The starting design was a 65-residue minibinder modelled against RuvA, a subunit of the Holliday junction branch migration complex, from the Terrabacteria group.

Target sequence: MIRGVRGTLVAKRSGEVLVDVQGVTFRVQTSATTLQELGEPGDLVSLVTHLIVREDELALYGFATEAELELFLSLLAVSGVGPRGALNLLSLAAPDRLTEWIRGERIEELARAPGIGKKTASRIVLELRGRLPALTEVQAGEPIDQELVAALQALGYTAQEARQAATHPEVRRAPSLEERIVAALRQLAPP

Starting design: SAARRLVRALSRVFPMLVRALPGAPDRAATRRDLARIIAAQRRFAGPEFYPEIAEQEREYDRLFN

The two are predicted to dock like this:
């Protein structure tokens, strides 16, 4: 249904953001980790989203990256993990570290999340440890250009803006750091 | 160092953006990016870059002021 929103950040609140998309304001529920990566009200933001439809509720969940969304959906599929529990897990650590805890069977670390006990943490490990290699392997051949991201952030762009520009095919094709910066700035130009 | 590599990369990007300015789809965005490059270099540069940054500031002024 709604797989992404792109617009102007209106507000950041506990567990959610408001995004204005050409006069329509979307409430997007998210993790503390994603909130820290987004800029300030007034900035352009782009989120990947998933709509959860319940009998009495429509709720939009969103993250800065597809990897975060895929991890959220994987967590949500585990018995005993609801959307709030999944957000709490994603708020404990970046996706890479959370993945490491699941593979390493670090049940005590997972159980630190509000609403996640040791029983549920054990289910997370059981259900997901074999699935997470596939997510990591899908992204293994295209590492993020950390120098490019750092350069763009030094120029005042957010981490989200910098990472999104760094993944653009035109940017990835450029042979030098300098040419990648120029290509990325082209992608970041406001309308 | 990371800071030195950043400043060097930005010093090379500056003239690339200036050369692209006549065909730039958004001159205002390019002007802003050039100003941001100068500001970032001033923040992170060691003394060996100061003459080059000063030249870039003069070029920026010629182009836009």
């Amino acid at each position: 249904m709604i797989r992404g929103v792109r617009g102007t950040l209106v507000a950041k609140r506990s567990g959610e953001v408001l995004v204005d998309v050409q006069g329509v304001t979307f409430r997007v529920q998210t993790s503390a980790t994603t909130l820290q990566e987004l800029g300030e009200p007034g900035d352009l933001v782009s989120l990947v989203t998933h709509l959860i439809v319940r009998e009495d509720e429509l709720a939009l969940y969103g993250f800065a990256t597809e990897a975060e969304l895929e991890l959220f959906l994987s967590l949500l599929a585990v018995s005993g993990v609801g959307p709030r529990g999944a957000l709490n897990l994603l708020s404990l650590a970046a996706p890479d570290r959370l993945t490491e805890w699941i593979r390493g069977e670090r049940i005590e670390e997972l159980a630190r999340a509000p609403g996640i006990g040791k029983k549920t943490a054990s289910r997370i490990v059981l259900e997901l440890r074999g699935r997470l290699p596939a997510l990591t392997e899908v992204q293994a051949g295209e590492p993020i250009d950390q120098e490019l991201v750092a350069a763009l952030q030094a120029l005042g762009y957010t981490a989200q803006e910098a990472r999104q520009a760094a993944t653009h095919p035109e940017v990835r094709r450029a042979p030098s750091l300098e040419e990648r910066i120029v290509a990325a700035l082209r992608q970041l130009a406001p309308p | 160092s990371a800071a030195r590599r950043l400043v060097r990369a930005l010093s090379r990007v500056f003239p690339m953006l200036v050369r692209a300015l006549p065909g730039a789809p958004d001159r205002a965005a390019t002007r802003r990016d050039l100003a941001r490059i100068i500001a970032a270099q001033r923040r992170f540069a060691g003394p060996e870059f100061y003459p080059e940054i000063a030249e870039q500031e003069r070029e920026y002024d010629r182009l836009f002021n």

Two binder helices lay against the target. On the first, Leu6, Ala9, Leu10, Val13, Met16 and Leu17 covered a largely nonpolar patch, while Arg5 and Arg12 formed salt bridges with target Glu147 and Glu178. On the second, Ile37 rested on target Leu155, and Asp33 and Arg36 hydrogen-bonded to target Tyr157. Throughout, residues numbered above 65 belong to the target, and all mutations were in the binder. Every structure and outcome was computed, with no laboratory measurement behind it.

## Candidate 1: Val13Leu + Arg43Lys

Val13 sat against target Glu178 and Ile181, while Arg43 had no lasting contact. Once Val13Leu + Arg43Lys was made, the predicted interaction was severely undermined, and no reliable pose emerged. Crowding by leucine was a plausible cause, although the mutations were not separated.

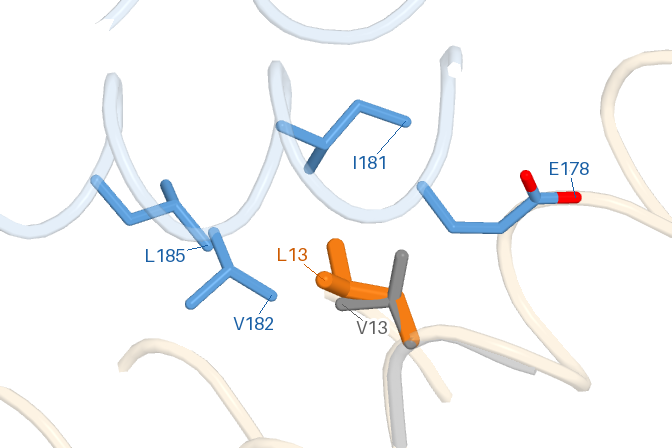
Val13Leu laid onto the earlier pose near target Glu178, Ile181, Val182 and Leu185, with the old side chain gray, the new one orange and target residues blue. Here and below, any dashes link polar atoms that lie close in one sampled model; a bond that most other predictions lack is treated as absent in the text.

## Candidate 2: Ala40Phe

Ala40, on the second helix, grazed target Ala154 and Leu155. With Ala40Phe, predicted binding came out about equal to the starting design. The ring lay against Ala154 and the pose shifted, suggesting that the bulk was accommodated without net benefit.

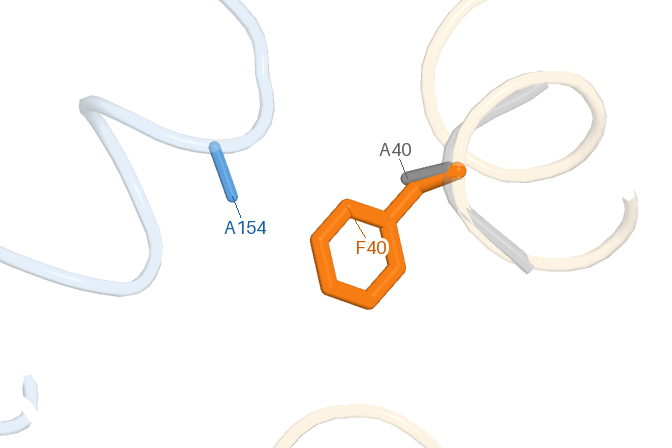
Ala40Phe beside target Ala154, with the old binder laid onto the new pose.

## Candidate 3: Asp33Ser

Asp33 hydrogen-bonded to target Tyr157 and leaned on Leu185. Asp33Ser was evaluated for its predicted effect on binding, and the call was favorable, making this the running best. Serine only brushed Leu185, which Leu17 also released, but Arg36 now packed against Tyr157 and Phe44 against Ala154. Holding a carboxylate beside nonpolar surface may have cost more than its hydrogen bond repaid.

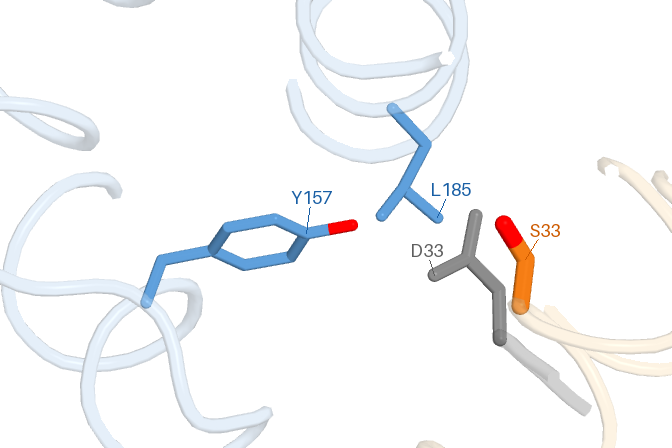
Asp33Ser beside target Tyr157 and Leu185.

## Candidate 4: Ala9Ser

In the running best, Ala9 lightly touched target Leu177, Glu178 and Ile181. Once Ala9Ser was made, the modelled interaction was preserved. Serine met Glu178 and hydrogen-bonded to it, perhaps just offsetting the cost of taking its hydroxyl out of water.

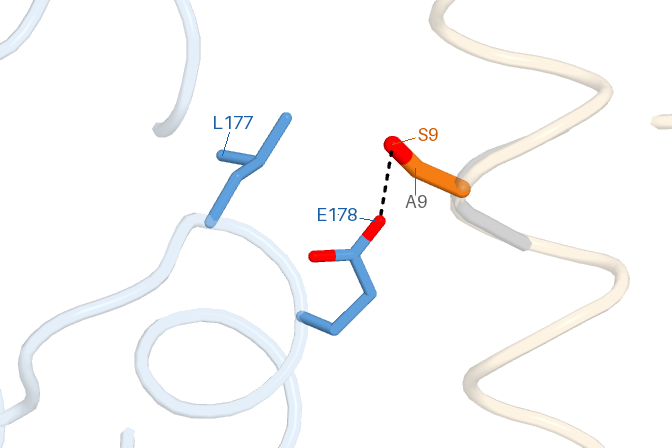
Ala9Ser near target Leu177 and Glu178, with the old binder laid onto the new pose.

## Candidate 5: Leu6Phe + Ile37Val

Leu6 covered target Ala151 and Ala154, and Ile37 rested on Leu155. With Leu6Phe + Ile37Val, computed binding came out weaker than for the running best. Phenylalanine kept both contacts, but the shorter valine scarcely reached Leu155, and Arg36 stopped packing there. Thinner coverage of Leu155 may have outweighed new contacts by Ala9 and Val13, though neither mutation was tested alone.

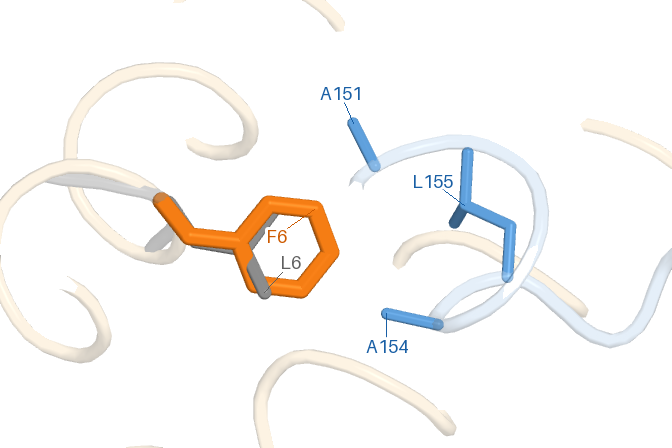
Leu6Phe near target Ala151, Ala154 and Leu155, with the old binder laid onto the new pose.

## Candidate 6: Asp26Ser + Phe44Leu

Asp26, in a loop, skimmed target Pro190, and Phe44 lay against Ala154. For Asp26Ser + Phe44Leu the computed call was favorable, and both mutations were carried forward. Ser26 made no persistent contact and Leu44 hardly met Ala154, so the contacts did not explain the gain, and neither mutation could be credited individually.

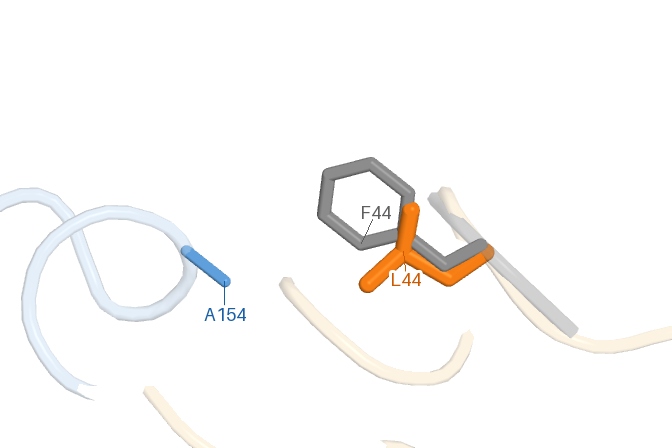
Phe44Leu beside target Ala154.

## Candidate 7: Leu10Met + Arg32Met

Leu10 pressed against target Leu155, and Arg32 against Pro190. Once Leu10Met + Arg32Met was made, the predicted interaction stayed as in the running best. Met10 kept its partner and Met32 lost Pro190, while Leu6, Ala9 and Ala40 gained contacts. Flexible, nonpolar methionine seemed an adequate substitute at position 10.

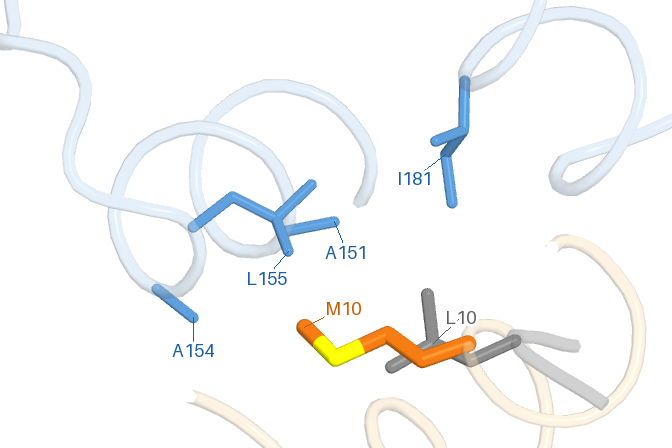
Leu10Met among target Ala151, Ala154, Leu155 and Ile181.

## Candidate 8: Pro15Arg

Pro15 lay within the first helix, without regular target contact. With Pro15Arg, predicted binding came out stronger, giving a new running best. Arginine likewise stayed clear of the target, while Ala40 settled onto Leu155 and the salt bridge from Arg5 to Glu147 disappeared. Proline interrupts helical hydrogen bonding, so its removal may have steadied the helix bearing much of the interface.

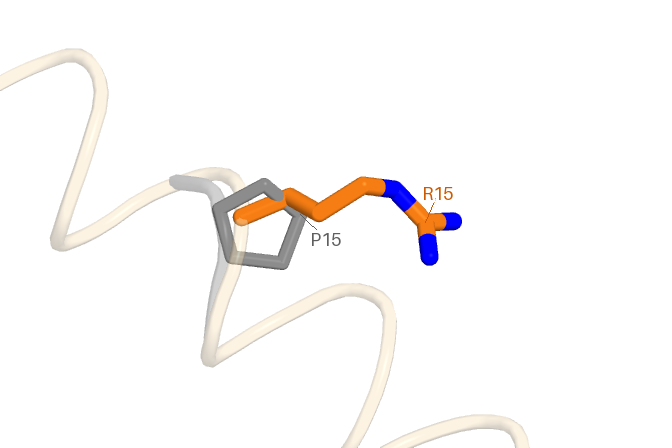
Pro15Arg, with no target residue close enough to draw.

## Candidate 9: Leu17Asp

Leu17 made a hydrophobic contact with target Val182. Leu17Asp was evaluated, and the predicted effect was strongly unfavorable. Aspartate barely reached Val182, and the return of the Arg5 salt bridge and of Arg32 against Pro190 did not compensate. A charge probably suited this nonpolar surface poorly.

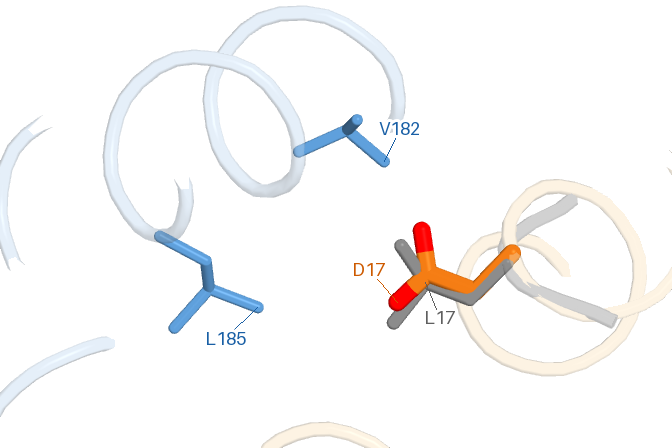
Leu17Asp near target Val182 and Leu185.

## Candidate 10: Leu10Gln

Leu10 was seated on target Leu155. Once Leu10Gln was made, the modelled interaction was greatly weakened. Glutamine only grazed Ala154 and Leu155. Since the similarly sized methionine had been tolerated, the polar amide was the likely problem.

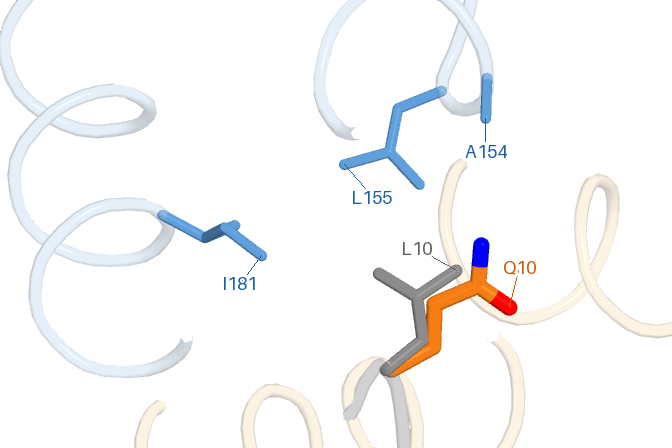
Leu10Gln near target Ala154, Leu155 and Ile181.

## Candidate 11: Val13Ile

Val13 nestled against target Glu178 and Ile181. With Val13Ile, predicted binding came out far weaker than for the running best, and the binder could not be placed with confidence. Isoleucine adds just one carbon, which suggested a site with no spare room, consistent with the earlier leucine candidate.

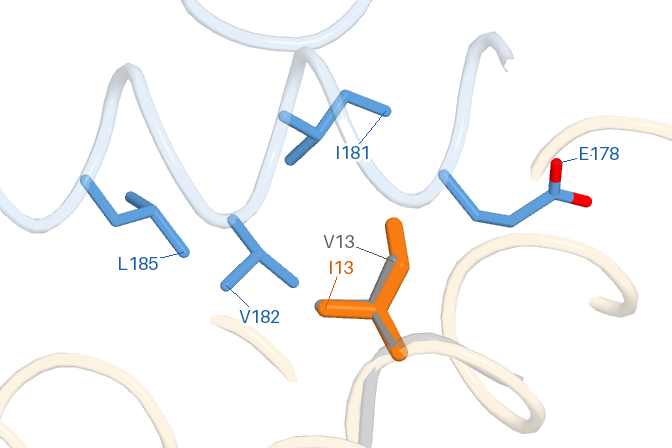
Val13Ile among target Glu178, Ile181, Val182 and Leu185.

## Candidate 12: Leu17Lys

Leu17 rested on target Val182. For Leu17Lys, the computed call was heavily unfavorable. Lysine left Val182 and only brushed Leu185, although Arg5 again paired with Glu147. With both charges faring badly, the position appeared to need a hydrophobic side chain.

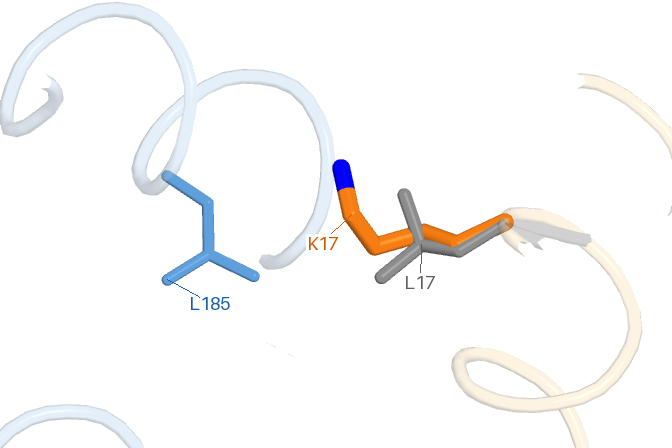
Leu17Lys near target Leu185, with the old binder laid onto the new pose.

## Candidate 13: Arg36Ala

Arg36 hydrogen-bonded to the backbone of target Leu155 and to Tyr157, against which it also packed. Once Arg36Ala was made, the predicted interaction was undermined. Alanine contacted Leu155 but offered no side-chain hydrogen bonds, and Ala40 slipped off Leu155. Arginine's reach and donor groups probably anchored the second helix.

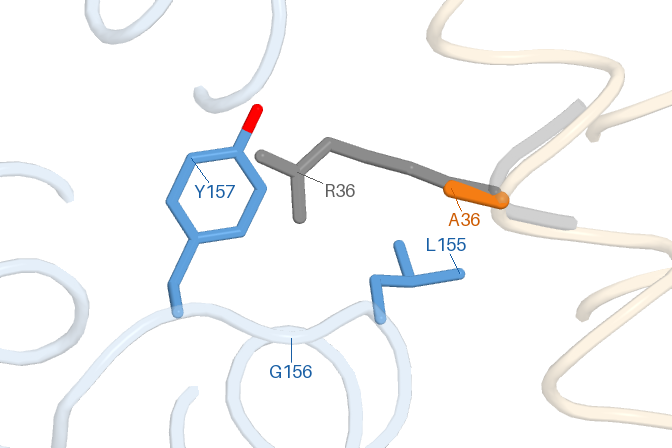
Arg36Ala beside target Leu155, Gly156 and Tyr157.

## Candidate 14: Gln41Ser

Gln41, on the second helix, had no sustained target contact. With Gln41Ser, computed binding came out level with the running best. Serine also stayed off the target, while Arg32 regained Pro190. A polar exchange away from the interface apparently mattered little.

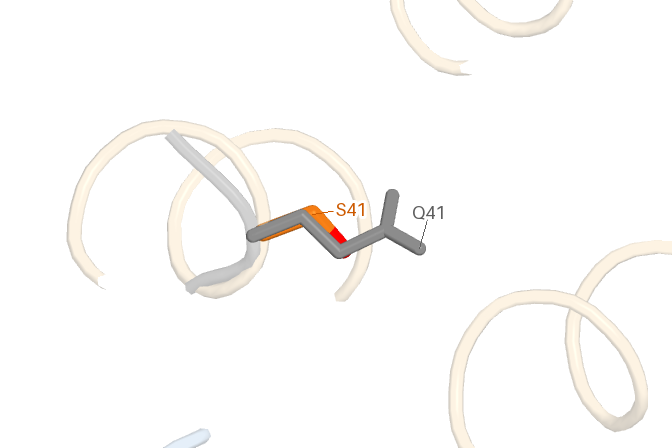
Gln41Ser, with no target residue within drawing distance.

## Candidate 15: Ala9Gly

Ala9 now packed against target Glu178. Ala9Gly was evaluated for its predicted effect, and the call was unfavorable. Glycine hardly touched Glu178. Unlike serine, it lacks a side-chain carbon, so it probably gave up packing and may also have loosened the helix.

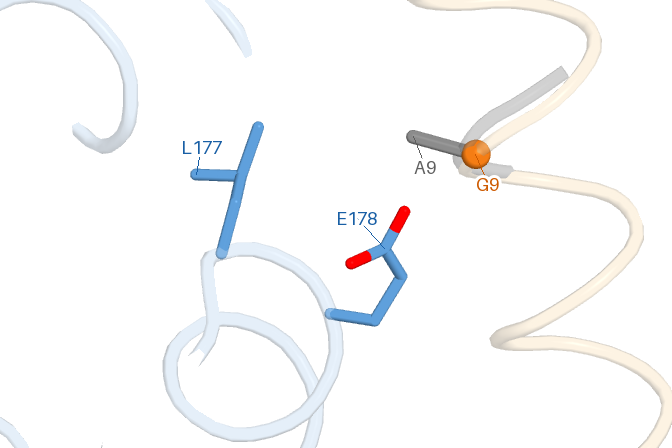
Ala9Gly near target Leu177 and Glu178.

## Candidate 16: Ala9Asn + Leu17Lys

Ala9 and Leu17 contacted target Glu178 and Val182, respectively. Once Ala9Asn + Leu17Lys was made, the modelled interaction was badly undermined, leaving no dependable pose. Leu17Lys alone had already caused a large predicted loss, so the contribution of asparagine remained uncertain.

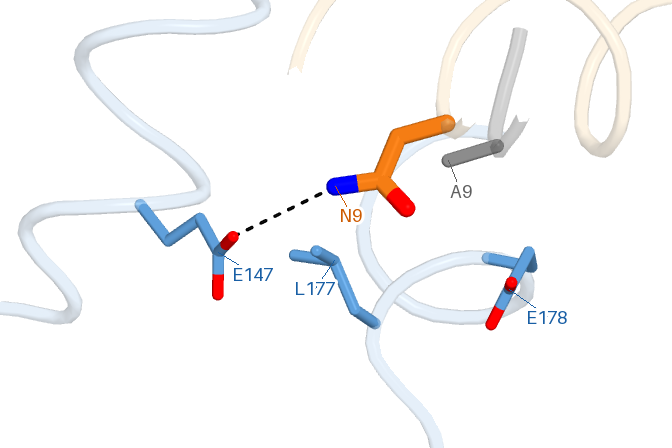
Ala9Asn near target Glu147, Leu177 and Glu178.

## Candidate 17: Ala40Gln

Ala40 lay against target Leu155. With Ala40Gln, predicted binding came out much weaker than for the running best, and no trustworthy pose was found. Phenylalanine had been tolerated in the starting design, so polarity beside Leu155 was a likelier cause than size alone, although the surrounding design had since changed.

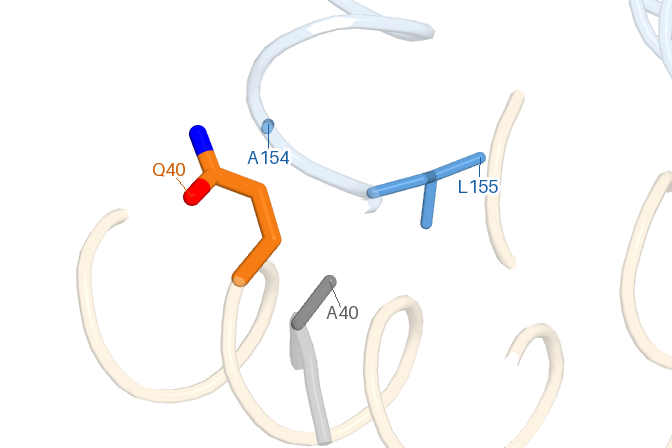
Ala40Gln beside target Ala154 and Leu155.

## The resulting design

The best design overall was candidate 8, carrying Pro15Arg + Asp26Ser + Asp33Ser + Phe44Leu. It was predicted to bind far better than the start, with a confidently modelled interface in which Arg43 also hydrogen-bonded to the backbone of target Ala154.

Final design: SAARRLVRALSRVFRMLVRALPGAPSRAATRRSLARIIAAQRRLAGPEFYPEIAEQEREYDRLFN

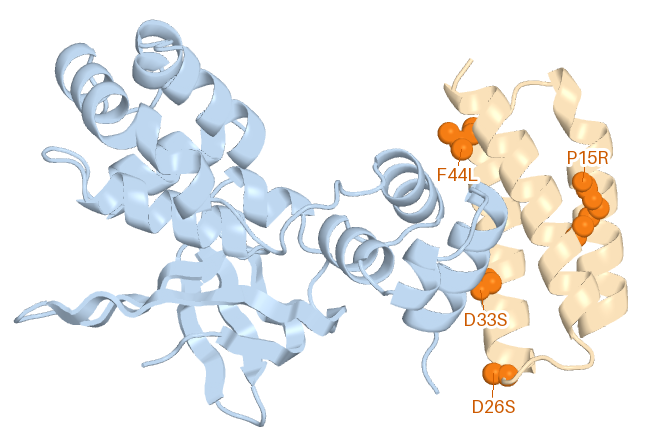
The final complex, with the target pale blue, the binder pale orange and side chains that differ from the start as orange spheres.

The predictions favored a closely fitted nonpolar face on the first helix: leucine or perhaps methionine at binder position 10 against target Leu155, valine at 13 against Glu178 and Ile181, leucine at 17 against Val182, and alanine or serine at 9. Leu6 on Ala151, Met16 across Glu178, Glu179 and Val182, and the salt bridge from Arg12 to Glu178 completed this face, though none was tested in isolation. On the second helix, they favored arginine at 36 to bond with Tyr157 and the Leu155 backbone, serine over aspartate at 33, and nonpolar cover for Leu155 from Ile37 and Ala40.

The predictions disfavored anything larger than valine at 13, charge at 17, glutamine at 10 or 40, and glycine at 9 or proline at 15 within the first helix. Added contacts alone were a poor guide, since the predicted gains came from mutations whose new side chains touched the target little or not at all.